# Side-chain swaps in a minibinder against a GntR-family regulator

The site on this bacterial GntR-family transcriptional regulator poses a mixed chemical problem. An exposed tryptophan and other nonpolar groups lie beside basic side chains, hydroxyls and an amide, so a binder must cover greasy surface without stranding polar atoms.

Target sequence: MENFSIDERSGVPIWVQLRNRLVYLIQTGRYQPGDQLPTVHEMAVNLNINYNTVNKVYRSMETSGLIMSKRGRGTFVAENPAFDDEDSLESTIDAMMGDFIRQCEELGMTREEIAGRLQDKISRMG

Starting binder, 75 residues: SDDAEAARKGTDLYLQAKASDDIDELEDLHDRFFDVWNGYIRRNGLSNLALVSLLDARDNDIVEIIEERKRRAAQ

Predicted complex (target, then binder):
């Protein structure tokens, strides 16, 4: 979970931010099938968020077939993760766009500069 | 509408949870409430953020009710 933190002032619910991040990590292969996730407690402590918020996200992802609990062993990425259209498209796009913006900002770009450079790049890809 | 149905089902389950003193019943109501919350999100995403936030807050409240009942029973 390098460089991930919850933004409580964004207006995006905390559970959404966490779910989107975890889906992104699975989709991009940072978490691979069979990998063990942090426990609900560890995740809650690491992000300094409510235990029930993490629990709801894990339960939702398990219901969707993205992760699974193994009795006495913890929680793992499913062997064949099932992504709904909403999870696979919107979550991935949001995560990719967020990573792009953050990397540009770390190089010193303002959001206005990022938007302009992106627009210019798109118009030249024709 | 799906919004109205989720709001109605969620409110009904929430009010039943607030009225219940039975931990087993509360656990069942919570499971059913979670299904309303999670099912709504799978179908609609965040199209109605106010409703999603309300359902999330009520889910948290039901969990606290259960924990309070468990503490009382342990005394």

The binder meets the site with helices 2 and 3 and the loop between them. All structures and outcomes here are computed predictions of the interface, not measurements. Each round is compared with the baseline, the best design up to that point, and a swap is carried forward only where stated.

## The face opposite target N52 and K56

Round 1 swaps V to I at position 63, where the binder's valine rests on target N52. The predicted outcome is a decline in binding. No reliable pose emerges, so crowding by the extra carbon is only a possible explanation.

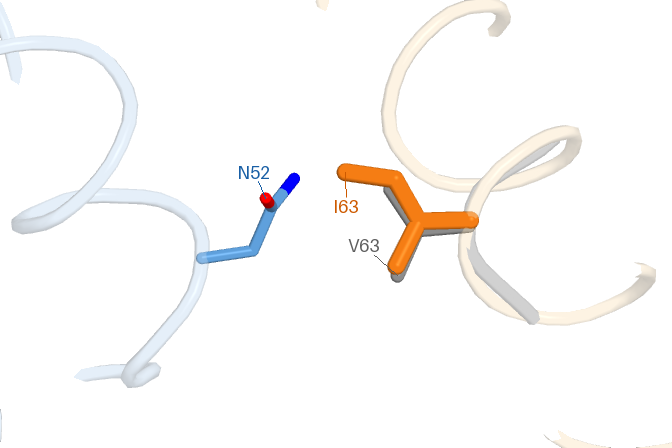
V to I at position 63 near target N52, overlaid on the baseline pose, with the old side chain gray, the new one orange and target residues blue. The close-ups each come from a single predicted structure, whose polar contacts are dashed; the description keeps to bonds found in a majority of the models.

Round 2 swaps F to L at position 34, whose ring lies against target K56, R59 and S60. The model suggests that this leaves affinity far lower. The complex becomes uncertain, perhaps because leucine cannot cover the long basic side chains as a flat ring does.

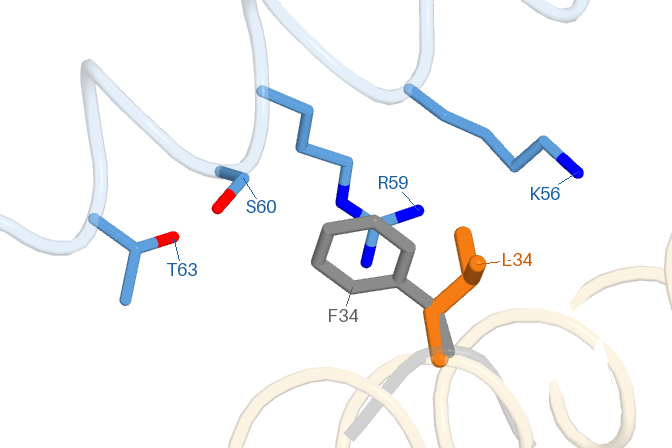
F to L at position 34, overlaid on the baseline pose, with target K56, R59 and S60.

Round 3 swaps N to F at position 60, a hydrogen-bond partner of target N52 and K56. The computed consequence is greatly weakened binding, with no dependable pose. Phenylalanine probably puts bulk where a polar partner is needed.

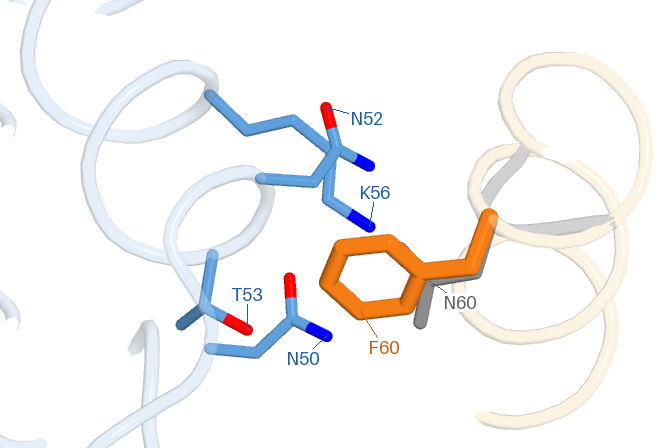
N to F at position 60, overlaid on the baseline pose, with target N52, T53 and K56.

Round 4 combines S to G at position 53, which has no stable contact, with N to V at position 60, the same hydrogen-bonding amide. The target is expected to be bound far less well, and the model cannot place the binder with confidence. Valine cannot replace those bonds and glycine may loosen helix 3, but their effects are inseparable.

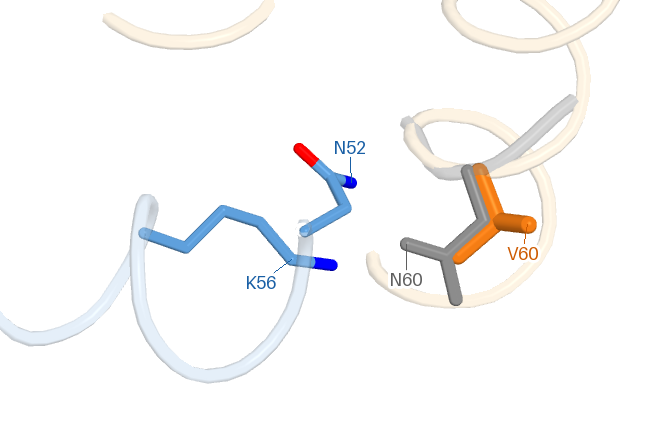
N to V at position 60, overlaid on the baseline pose, with target N52 and K56.

## Around target W15 and R59

Round 5 swaps D to H at position 35, which makes no lasting contact, and V to A at position 52, which leans on target W15. Predicted affinity rises, and both swaps enter the baseline. Binder H35 grazes target R59, binder A52 has no steady partner, and binder D56 now packs against target W15. A smaller residue may let helix 3 settle differently, though neither swap can be credited alone.

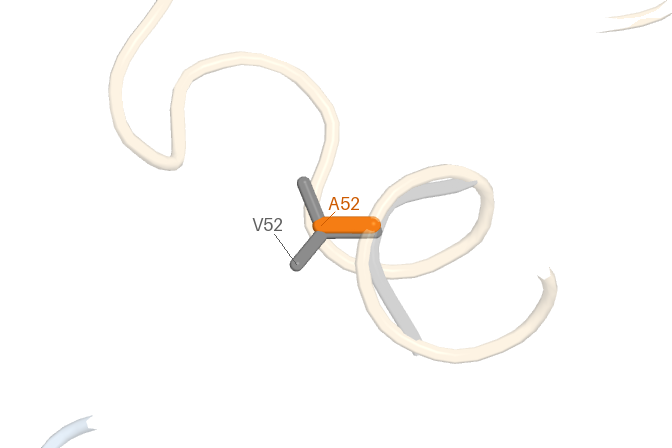
V to A at position 52, with the old binder overlaid on the new pose and no target residue close enough to draw.

Round 6 swaps A to S at position 57, which has no regular contact with the target. This leaves modelled binding about as it was, and the alanine stays. Serine finds no partner either, which probably explains the indifference.

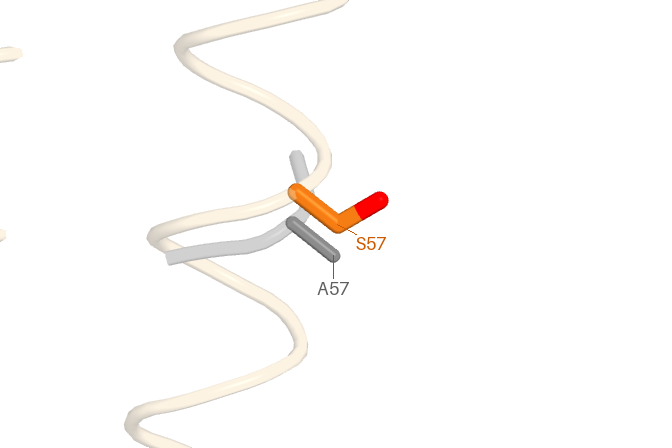
A to S at position 57, with no target residue close enough to draw.

Round 7 swaps D to N at position 31, salt-bridged to target R59, and D to I at position 56, which touches target W15 and both salt-bridges and makes a backbone hydrogen bond with target K56. The predicted outcome is a steep decline, without a trustworthy pose. Removing two acids that face basic residues is a likely cause.

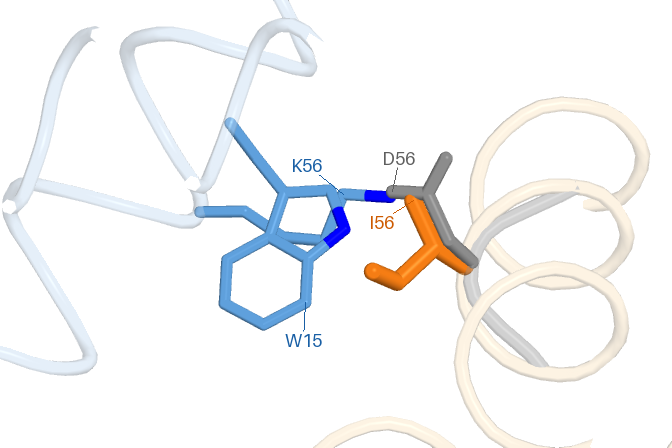
D to I at position 56, overlaid on the baseline pose, with target W15 and K56.

Round 8 swaps L to Y at position 46, a loop residue resting on target W15, V16 and T92. The model suggests much lower affinity and gives no convincing arrangement. A rigid ring tipped with a hydroxyl may suit this largely nonpolar patch poorly.

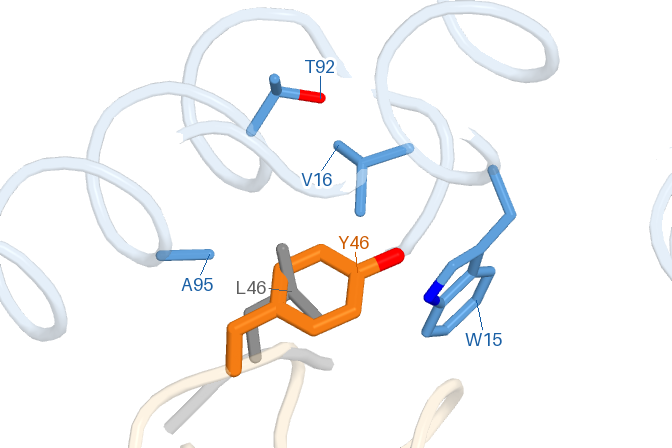
L to Y at position 46, with target W15, V16 and T92.

## Helix 2 beside target S60

Round 9 swaps N to D at position 38, which packs against and hydrogen-bonds to target S60. The computed consequence is stronger binding, and the swap is kept. Aspartate retains both contacts, while binder R42 loses a hydrogen bond to target S64. The contacts do not explain the gain, though negative charge may suit this basic surface.

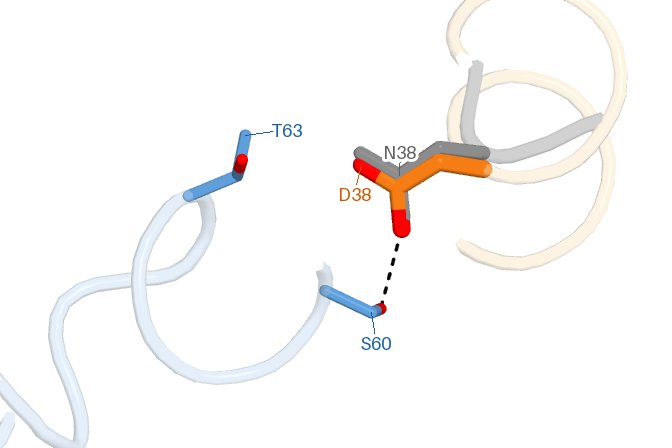
N to D at position 38, with target S60 and T63.

Round 10 swaps R to K at position 42, which now simply lies against target S64. The target is expected to be bound better, and lysine joins the baseline. It hydrogen-bonds to target T63, S64 and the backbone of S60, while binder D38 gains a bond to target T63. The compact ammonium group seems to fit this cluster of oxygens better than arginine's broad tip.

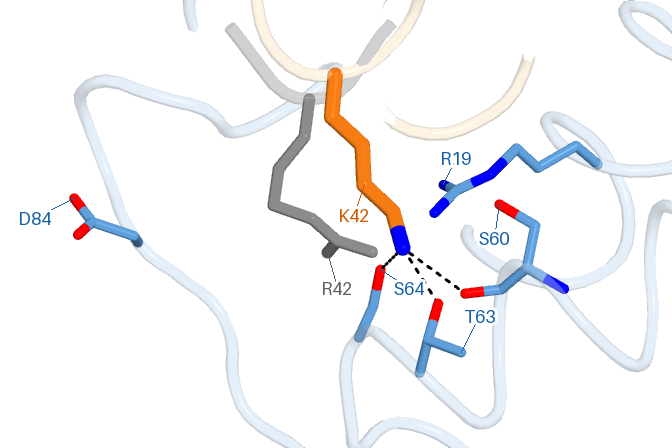
R to K at position 42, with target R19, S60, T63 and S64.

## Packing and charge across both helices and the loop

Round 11 swaps F to M at position 34, the ring against target K56, R59 and S60, and L to F at position 46, which contacts target W15 and V16. Predicted affinity falls sharply, and no pose is credible. Losing the ring at 34 may matter, as in round 2, but the loop swap could also contribute.

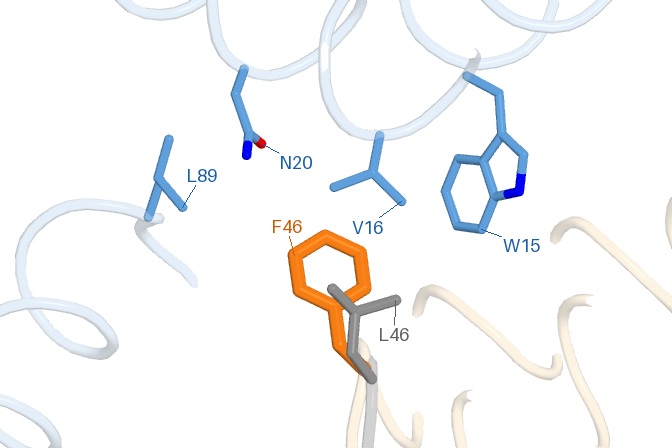
L to F at position 46, overlaid on the baseline pose, with target W15 and V16.

Round 12 swaps I to K at position 41, which packs against target W15, and N to S at position 60, bonded to target N52 and K56. The pair greatly reduces modelled binding and leaves the pose unresolved. Lysine may bring charge onto a nonpolar contact, and serine may be too short to replace the amide.

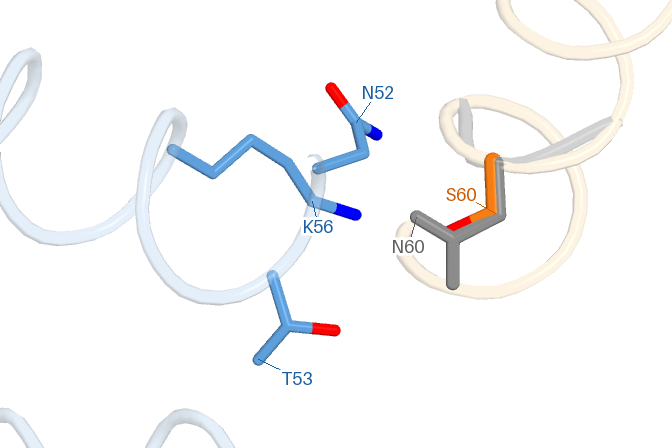
N to S at position 60, overlaid on the baseline pose, with target N52, T53 and K56.

Round 13 swaps D to Y at position 56, the acid that touches target W15 and pairs with target K56. The predicted outcome is a large decline. Tyrosine packs against both and hydrogen-bonds to target T53, but the salt bridge disappears, and binder D59, N60 and V63 all lose target N52. The new contacts apparently cannot repay the lost charge pair and the disturbance along helix 3.

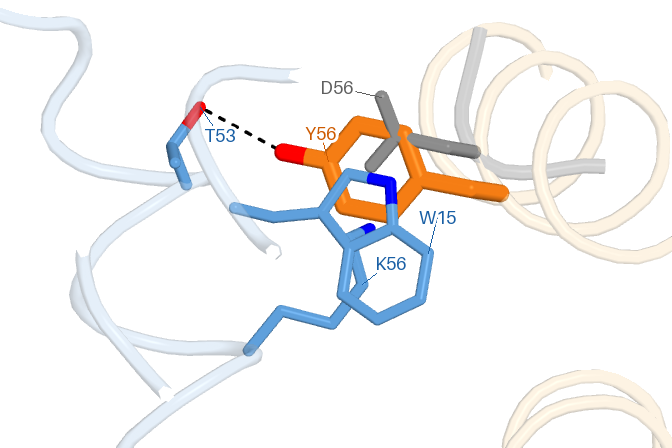
D to Y at position 56, with target W15, T53 and K56.

Round 14 swaps K to S at position 42, bonded to target S60, T63 and S64, and L to F at position 46, against target W15 and V16. The model suggests far lower affinity. Phenylalanine keeps both contacts and adds target T92, whereas serine only brushes target S64 and binder D38 loses its bond to target T63. The dismantled polar network is the likelier cause, though it is not isolated.

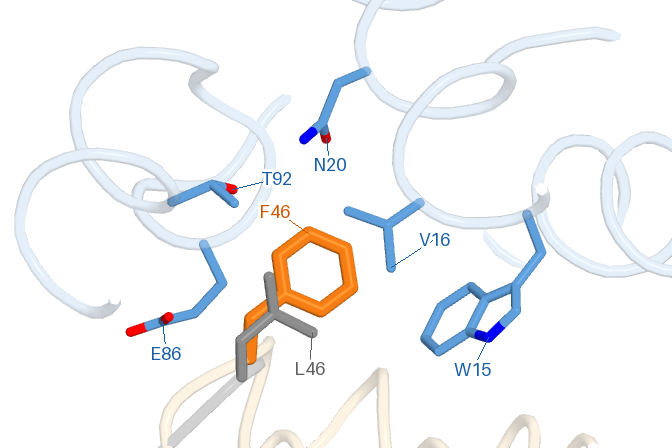
L to F at position 46, with the old binder overlaid on the new pose, beside target W15, V16 and T92.

Round 15 swaps D to R at position 31, the salt-bridge partner of target R59. The computed consequence is weaker binding. Arginine makes no stable contact, presumably because attraction has become repulsion.

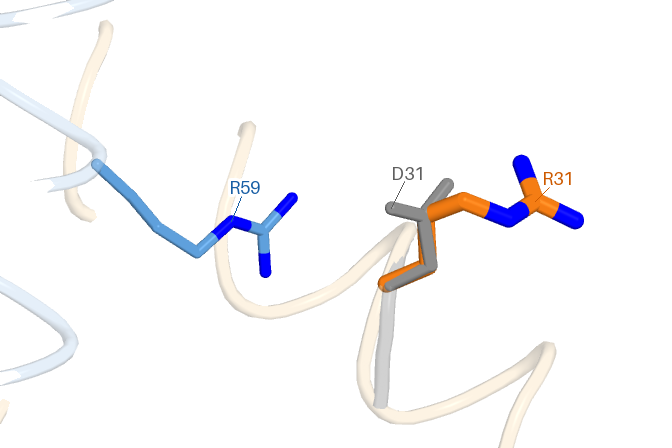
D to R at position 31, with target R59.

Round 16 swaps K to R at position 42, bonded to target S60, T63 and S64, and D to M at position 56, which meets target W15 and K56. The target is expected to be bound much less well. Arginine merely rests on target T63, and methionine keeps the packing without the salt bridge. Binder A52 and S53 gain contacts with target W15, but these apparently cannot offset the polar losses.

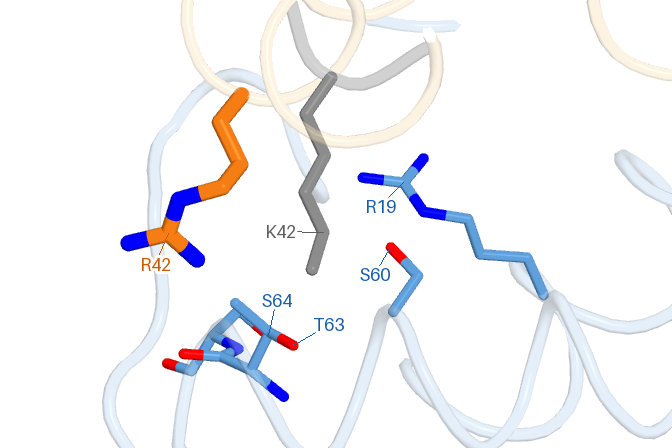
K to R at position 42, with target R19, S60, T63 and S64.

Round 17 swaps F to Y at position 34, against target K56, R59 and S60, and D to L at position 56, the partner of target W15 and K56. Predicted affinity falls steeply, with no reliable pose. Losing the acid could suffice, so the added hydroxyl cannot be judged separately.

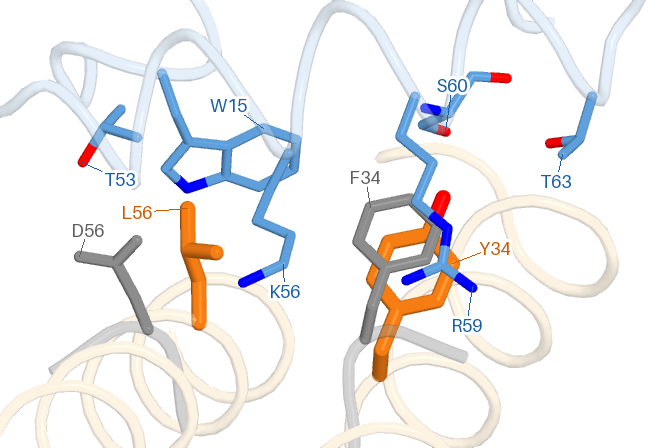
F to Y at position 34 and D to L at position 56, overlaid on the baseline pose, with target W15, K56, R59 and S60.

Round 18 swaps W to E at position 37, which packs against target W15, K56 and S60, and S to N at position 53, which skims target P13. The pair boosts modelled binding and is kept. Glutamate still packs against target W15 and K56, adding a hydrogen bond to the first and a salt bridge to the second. Asparagine rests on target P13 and bonds to the backbone of target G11. Binder L46 and L49 shift onto target V12, and binder D38 loses its bond to target T63. Either swap's new polar contacts could explain the gain.

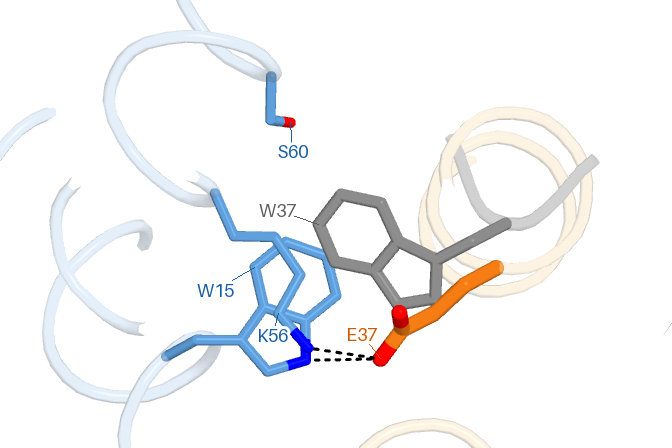
W to E at position 37, with target W15, K56 and S60.

## What the target wants from a binder

The best design comes from round 18 and is predicted to bind far better than the start, with a confidently modelled interface. It carries binder H35, E37, D38, K42, A52 and N53.

Final binder: SDDAEAARKGTDLYLQAKASDDIDELEDLHDRFFHVEDGYIKRNGLSNLALANLLDARDNDIVEIIEERKRRAAQ

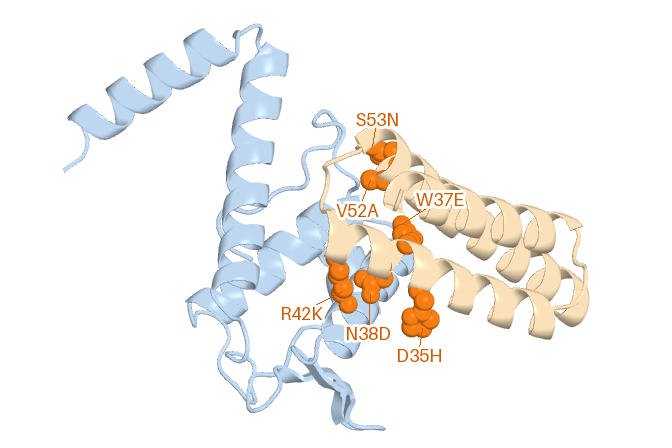
The final complex, with the target pale blue, the binder pale orange and side chains that differ from the start as orange spheres.

The predictions favor acids facing the target's basic residues: binder E37, D56 and D59 around target K56, and binder D31 opposite target R59. They also favor well-matched polar groups, with binder D38 and K42 beside target S60 and S64, binder N60 at target N52, and binder N53 at the target's G11 loop. Binder K42 is preferred to arginine, although it ends up near the like charge of target R19.

Nonpolar contact comes from binder F34 against target K56, R59 and S60, from binder I41, L46, L49 and A52 across target V12, P13, W15 and V16, and from binder V63 on target N52. The evidence for binder H35, E37, A52 and N53 comes only from paired swaps.

On the binder, the predictions argue against replacing D56 or N60 with hydrophobic residues, reversing the charge at 31, removing the ring at 34, or enlarging L46 or V63.